Designing a minibinder for a Rhizobium C39 peptidase domain

The binder covers a surface where two tryptophans and several smaller nonpolar side chains lie among serines and positively charged arginines. It belongs to the target, a cysteine peptidase family C39 domain-containing protein from Rhizobium. All structures and binding effects described here come from a predictive model, not from experiments.

Target sequence: MRFTHIAQSSPTGCGAACLAMIASRTLDEAASALFGGAKPQDQRTQWSHMRRGLEKLGIECRGRPKRVSSWDSIEGVALVAVSRVGENWHWVLFDAFDGLIYDPMKRSPTLQKRSRRKLVSFLSLRIAR

Starting binder, 63 residues: MRDYYLYYYYRQYRDFQRMAERIYARYIASGGKDDFLREDYKQALDQANEFNYRYQKLLELQQ

Here is the predicted structure of the unmutated complex.
């Protein structure tokens, strides 16, 4: 597996968990990249926050966020915004090379082909096969 | 608890609409070319529209 799975430590911590997995860092280091020294209780994030966090952690992106409706249209490694039932958006890390979804709400990665998630948008990352 | 959800959906709709307005202001202030802010705006609007839809559907059930 390309990444070590990291579950979120709070209901709003999915962005930090995704960054921690992407950059091979701790949740604390990822949260610091997103929020500096502030350590807010509400750690919900937007694309603009995730871009800044990725930049601070030295992760290069490929282009801009794009709307998406199918896992099959995503190539390589991507950060993906998915919808939750009646809730805010949620971040997952997707590895199209292995067909694995690293969802911070889960304890381990899951197979893409078993996912029922409604996709919203994604950002490709410059991470080699 | 129908009345509770009616107020909850309306408040969520309003709050996401206001969030979208704030993001749009930042998008314009940044020069109107930041694709990450543009997507943030679109996603906030999607949430506002979802809660407005739920609010309207619940109102229809009052009829």
């Amino acid at each position: 597996m390309r990444f070590t799975h990291i579950a979120q430590s709070s209901p709003t911590g999915c962005g930090a968990a995704c960054l921690a997995m992407i950059a091979s860092r701790t949740l604390d280091e990822a949260a610091s990249a997103l929020f500096g020294g502030a350590k807010p209780q509400d750690q919900r994030t937007q694309w603009s926050h995730m871009r800044r966090g990725l930049e601070k952690l030295g992760i290069e992106c490929r282009g801009r966020p794009k709307r998406v409706s199918s896992w099959d249209s995503i190539e390589g490694v991507a950060l993906v915004a998915v919808s939750r039932v009646g809730e805010n958006w949620h971040w997952v890390l997707f590895d199209a090379f292995d067909g694995l979804i690293y969802d911070p709400m889960k304890r381990s990665p899951t197979l893409q082909k078993r996912s029922r998630r409604k996709l919203v948008s994604f950002l490709s990352l410059r991470i080699a096969r | 608890m129908r009345d509770y959800y009616l107020y909850y959906y309306y408040r969520q709709y309003r709050d996401f609409q206001r969030m979208a307005e704030r993001i749009y202001a930042r998008y314009i202030a940044s020069g109107g070319k930041d694709d990450f802010l543009r997507e943030d705006y679109k996603q906030a609007l999607d949430q506002a529209n979802e809660f407005n839809y739920r609010y309207q559907k619940l109102l229809e059930l009052q009829q």

The binder's second helix supplies most of the initial contacts. Each candidate makes substitutions in the current lead, which is at first the starting binder and changes only when a candidate outperforms it.

What does p.Met19Ser/p.Phe36Ile do to the complex?

Prediction: It is predicted to destabilize it greatly. Binder Phe36 normally nestles among target Trp47, Arg51, Pro65 and Leu123, while binder Met19 only grazes target Gln46. Losing the ring is a plausible cause, but the candidate cannot be placed reliably and neither substitution is tested alone.

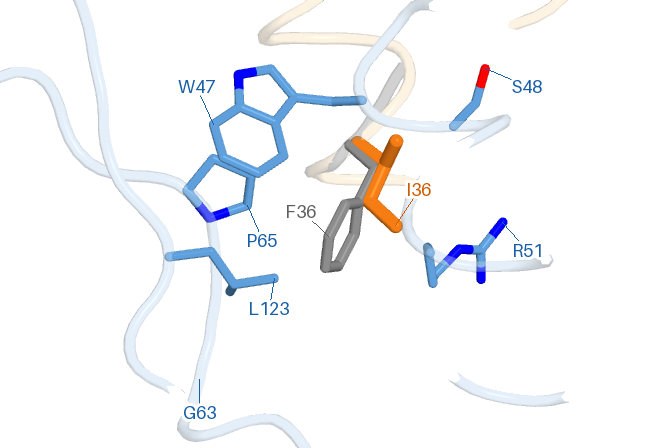
Binder p.Phe36Ile, old side chain gray and new orange, with target residues including Trp47, Arg51 and Pro65 in blue. In every panel, a dashed line is a polar contact in that particular model; the text follows the consensus of the predictions, so the two can differ.

How does p.Ala44Arg/p.Arg54Asn fare?

Prediction: This candidate is predicted to bind far worse. In the current lead, binder Ala44 brushes target Trp89, and binder Arg54 brushes target Val85 and Gly86. A long arginine may not fit at position 44, though no dependable arrangement emerges to show this.

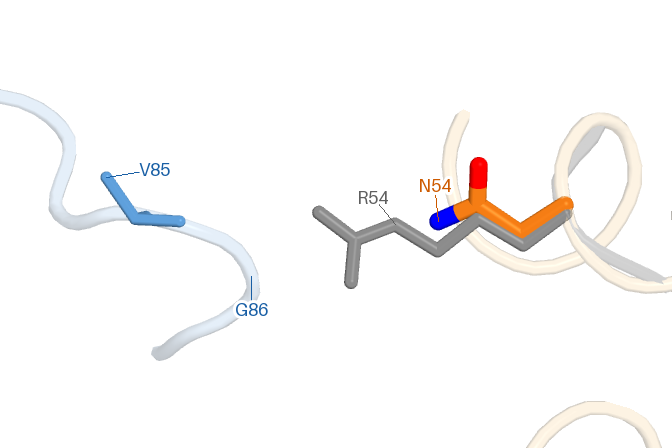
Binder p.Arg54Asn beside target Val85 and Gly86.

What follows from p.Phe16Ala/p.Gln43Glu?

Prediction: Much worse binding is predicted, with the binder's placement uncertain. Binder Gln43 hydrogen-bonds to target Trp47 and Ser121 and rests against target Trp89 and Val120, surroundings that may disfavor a charge. Removing binder Phe16, which skims target Asn88, could also contribute.

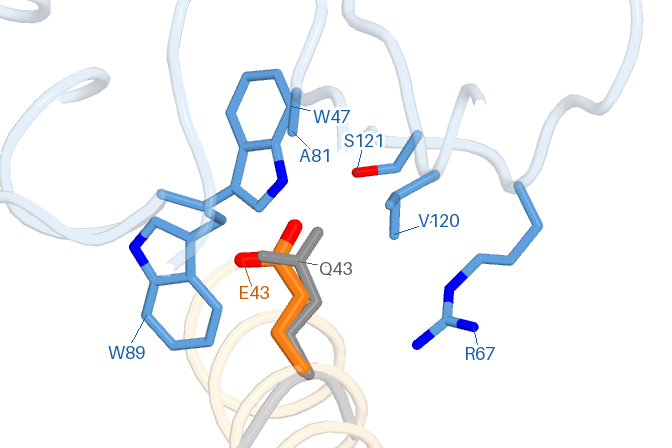
Binder p.Gln43Glu among target Trp47, Trp89, Val120 and Ser121.

What about p.Phe16Tyr alone?

Prediction: Predicted binding is essentially unchanged. Either ring makes only glancing contact with target Asn88, so the added hydroxyl appears to offer little. The current lead keeps phenylalanine.

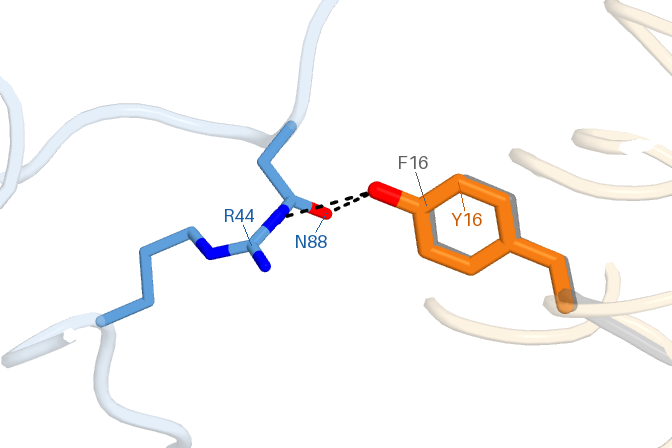
Binder p.Phe16Tyr near target Arg44 and Asn88.

How does the complex respond to p.Phe36Asp/p.Leu37Ala?

Prediction: The pair is predicted to destabilize it severely, leaving no trustworthy arrangement. Aspartate might seem suited to target Arg51, but probably cannot replace a ring against target Trp47, Pro65 and Leu123. Binder Leu37, which leans on target Ser48, is shortened too.

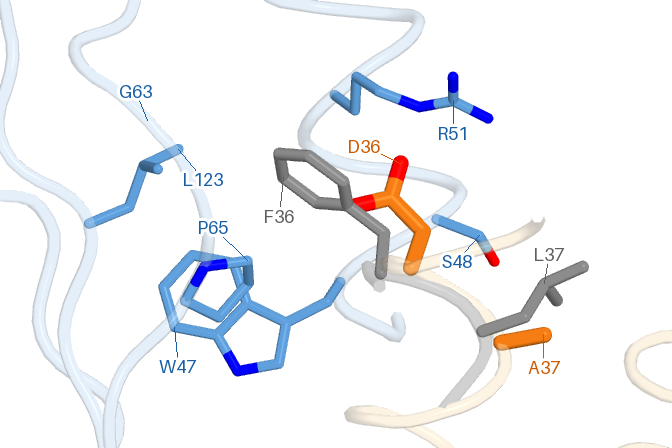
Binder p.Phe36Asp/p.Leu37Ala with target Trp47, Ser48, Arg51 and Pro65.

What is the effect of p.Asp40Ala/p.Gln47His?

Prediction: The binder is predicted to bind much worse and cannot be positioned with confidence. Its Asp40 hydrogen-bonds to the backbone of target Trp47 and Ser48 and to that serine's hydroxyl, which alanine's side chain cannot do. Histidine may also disturb binder Gln47's hydrogen bond to the backbone of target Glu87.

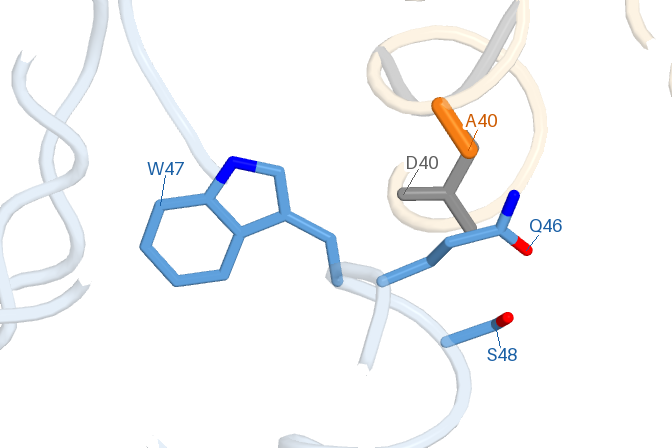
Binder p.Asp40Ala beside target Gln46, Trp47 and Ser48.

How does p.Asp34Gln/p.Gln47Asn compare with the current lead?

Prediction: It is predicted to bind about equally well and is not adopted. The binder sits differently: its position 34 loses a salt bridge to target Arg51, and its position 47 bonds to the target backbone at Met105 instead of Glu87. The tie therefore says little about the original contacts.

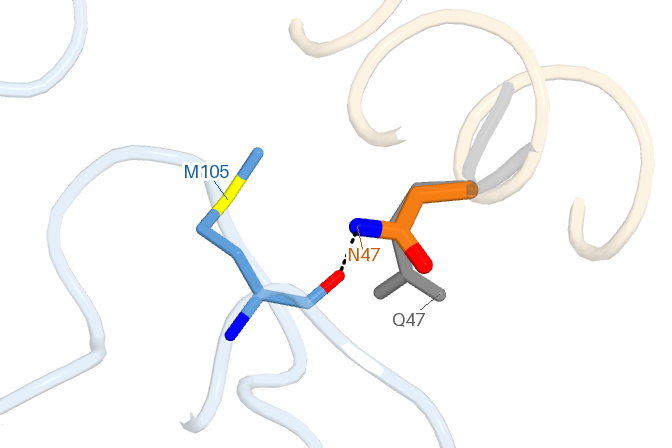
Binder p.Gln47Asn with target Met105.

What happens with p.Asp40Glu?

Prediction: It is predicted to destabilize the complex sharply, and no reliable placement remains. The charge is the same, but the side chain is one carbon longer. The hydrogen bonds to target Trp47 and Ser48 thus seem to require aspartate's exact reach.

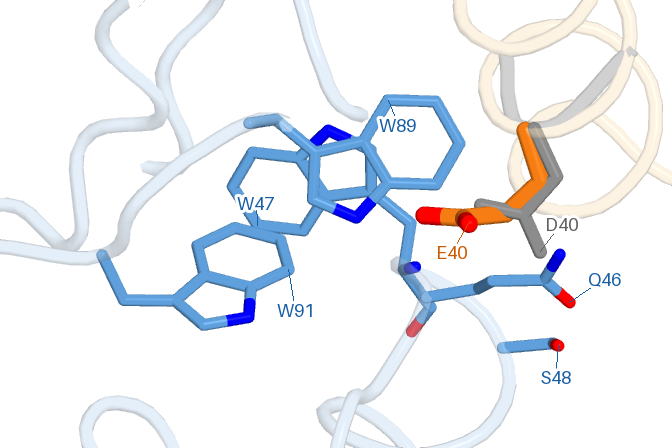
Binder p.Asp40Glu near target Gln46, Trp47, Ser48 and Trp89.

Where does p.Phe36Leu/p.Gln43Trp leave the binder?

Prediction: It is predicted to bind far worse. It docks differently, with its Leu36 against target Arg117 and its Trp43 against target Gln8 and Met105. Leucine may underfill the original site of the phenylalanine, or tryptophan may overcrowd that of the glutamine.

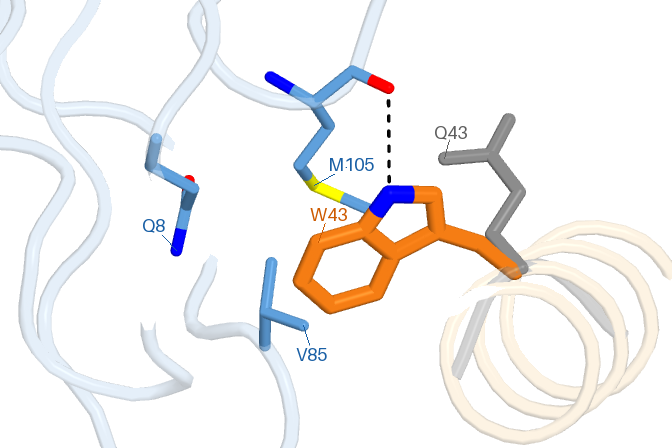
Binder p.Gln43Trp with target Gln8, Val85 and Met105.

What comes of p.Glu39Trp/p.Gln47Leu?

Prediction: A much less stable complex is predicted, with uncertain geometry. Binder Glu39 forms a salt bridge with target Arg67 and a hydrogen bond with target Ser121, while binder Gln47 bonds to the target backbone. The hydrophobic replacements probably cannot reproduce these polar links.

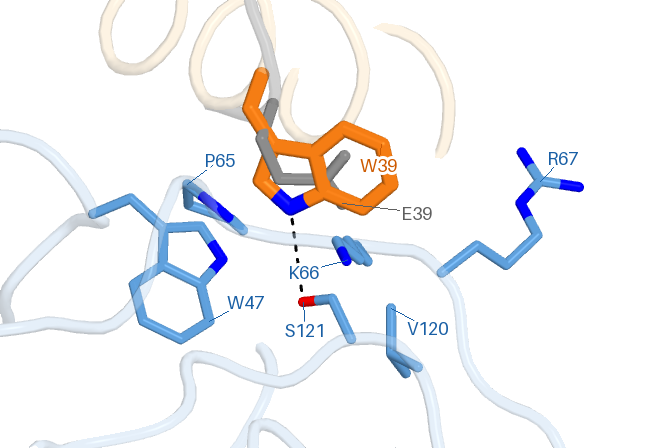
Binder p.Glu39Trp among target Trp47, Pro65, Arg67 and Ser121.

How does p.Phe36Tyr/p.Arg54Thr affect binding?

Prediction: This candidate is predicted to bind worse. Binder Tyr36 leaves target Trp47, Pro65 and Leu123 and hydrogen-bonds to target Glu55. The binder shifts, its Asp34 loses the salt bridge to target Arg51, and its Thr54 finds no lasting partner. The hydroxyl may draw the ring out of its nonpolar seat.

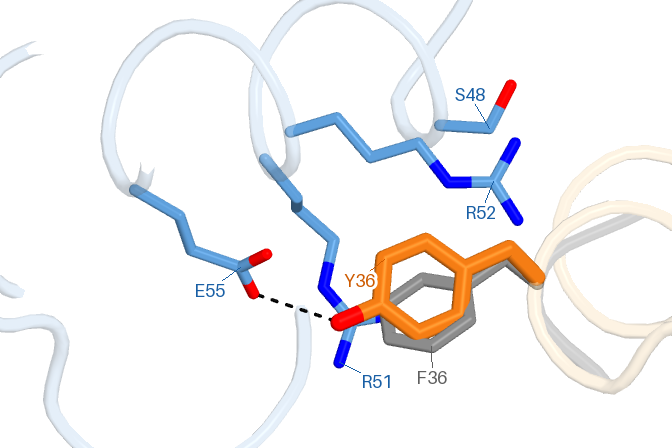
Binder p.Phe36Tyr with target Ser48, Arg51, Arg52 and Glu55.

What does p.Gln43Met/p.Glu50Met do?

Prediction: It is predicted to stabilize the complex, and this candidate becomes the current lead. Binder Met43 gives up glutamine's hydrogen bonds but stays against target Trp89 and Val120, where a flexible nonpolar chain may suit better. Binder Met50 just reaches target Gly86, and binder Phe16 and Ile23 settle against target Asn88 and Gln46, respectively. Neither substitution can claim the gain alone.

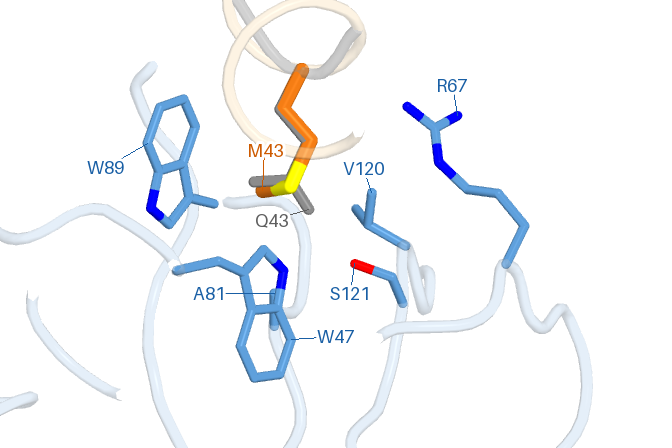
Binder p.Gln43Met among target Trp47, Ala81, Trp89 and Val120.

What is the result of adding p.Arg54Leu?

Prediction: The candidate is predicted to bind better and takes over as the current lead. Where arginine only skimmed target Gly86, leucine rests on target Val85, apparently a good hydrophobic match. Binder Met50 now meets that valine too, while binder Met43 reaches target Ala81 and binder Phe16 reaches target Trp89.

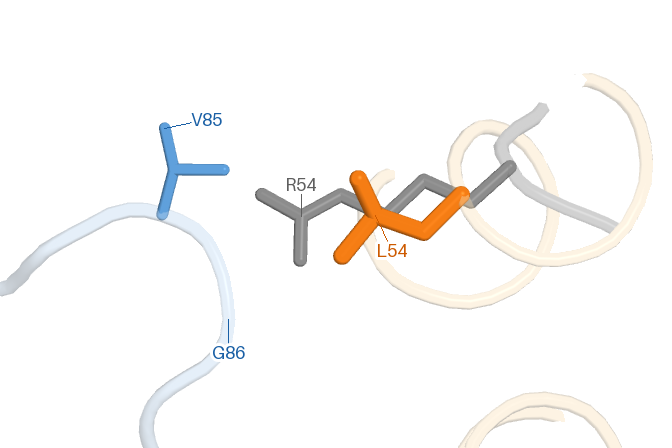
Binder p.Arg54Leu beside target Val85 and Gly86.

How does p.Gln12Val/p.Asp40Gln turn out?

Prediction: Far worse binding is predicted, without a credible docking arrangement. Valine cannot keep binder Gln12's hydrogen bond to target Asn88. Glutamine at binder position 40, longer and uncharged, probably fits target Trp47 and Ser48 poorly, in keeping with the glutamate result.

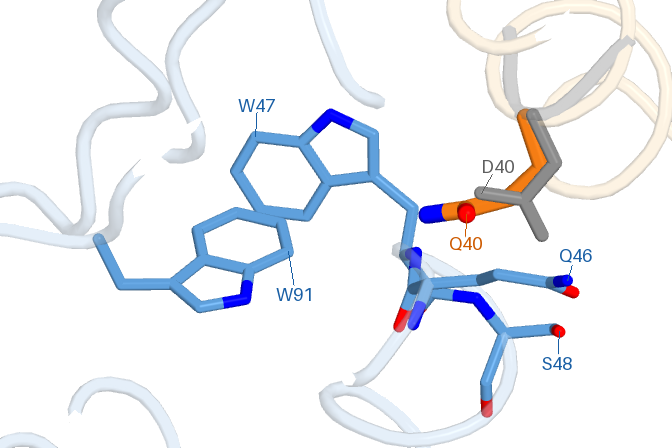
Binder p.Asp40Gln near target Gln46, Trp47 and Ser48.

What changes with p.Arg18Ser/p.Ile23Thr?

Prediction: Predicted binding stays about level, so the current lead remains. Binder position 18 has no persistent target contact either way. Binder Thr23 trades isoleucine's packing against target Gln46 for a hydrogen bond, perhaps an even exchange, and binder Met19 gains contact with target Arg44.

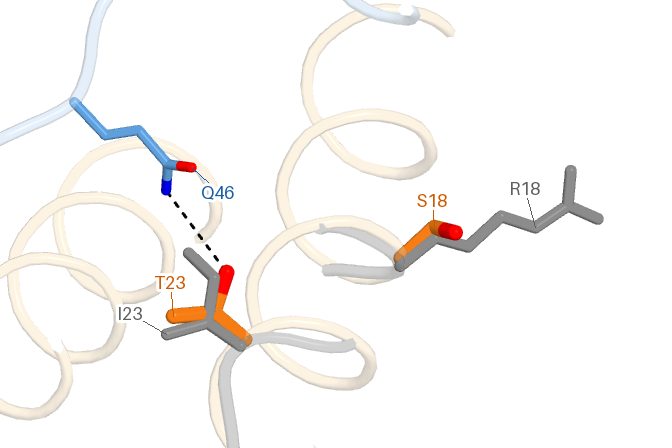
Binder p.Arg18Ser/p.Ile23Thr with target Gln46.

And how does p.Met19Leu/p.Ile23Ser fare?

Prediction: The pair is predicted to stabilize the complex and is carried forward. Binder Leu19 lies against target Arg44 and Gln46, where methionine made only light contact, and binder Ser23 hydrogen-bonds to target Gln46. Threonine made such a bond without a gain, which hints at a role for leucine, though no candidate isolates it.

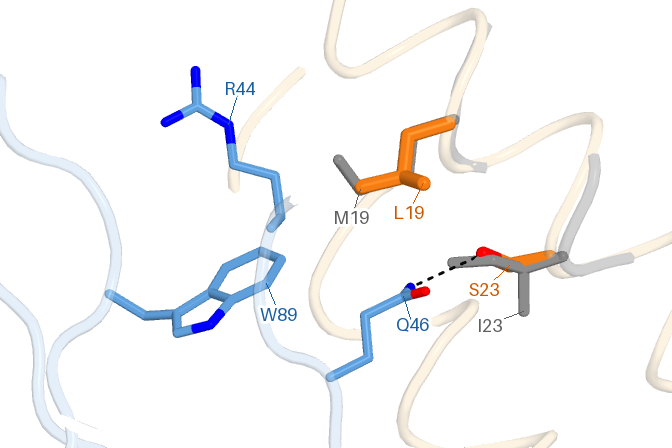
Binder p.Met19Leu/p.Ile23Ser with target Arg44, Gln46 and Trp89.

What effect does p.Leu19Gly/p.Asp35Ile have?

Prediction: The candidate is predicted to bind worse and is set aside. Glycine loses the contacts with target Arg44 and Gln46 and may loosen the first helix, where binder Arg26 loses its hydrogen bond to target Gln46. Binder Ile35 still touches target Arg64 but cannot form aspartate's salt bridge.

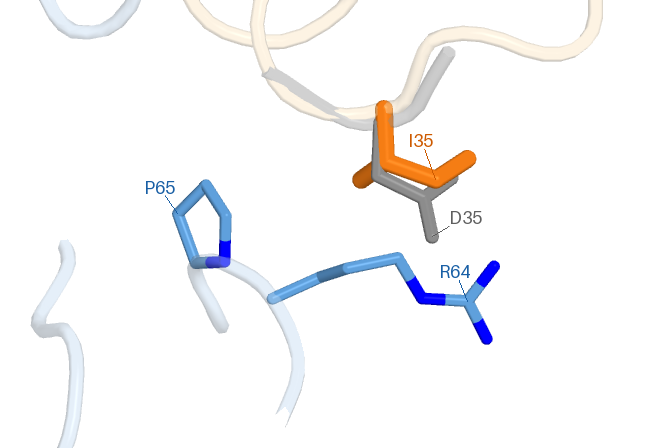
Binder p.Asp35Ile beside target Arg64 and Pro65.

The best design overall carries p.Met19Leu/p.Ile23Ser/p.Gln43Met/p.Glu50Met/p.Arg54Leu. It is predicted to bind far better than the starting binder, with a confidently modelled interface.

Final sequence: MRDYYLYYYYRQYRDFQRLAERSYARYIASGGKDDFLREDYKMALDQANMFNYLYQKLLELQQ

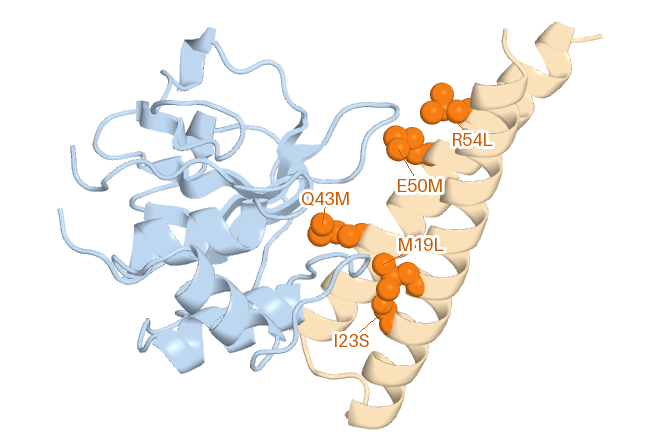
The whole final complex, target pale blue and binder pale orange, with substituted side chains as orange spheres.

The predictions favor a binder anchored by its second helix, with phenylalanine at 36 against target Trp47, Pro65 and Leu123, and aspartate at 40 bonded to target Trp47 and Ser48. Acidic binder residues at 34, 35, 39 and 46 pair with target Arg51, Arg64 and Arg67, while binder Gln47 bonds to the backbone of target Glu87.

They also favor nonpolar binder side chains at 43, facing target Ala81, Trp89 and Val120, and at 50 and 54, facing target Val85. On the first helix, leucine at 19 together with serine at 23 suits the area around target Gln46, and either phenylalanine or tyrosine serves at 16.

The clearest thing to avoid is lengthening binder Asp40. On the less direct evidence of paired substitutions, the predictions also disfavor replacing binder Phe36, or placing glutamate or tryptophan at 43, tryptophan at 39, arginine at 44 or a very small residue at 19.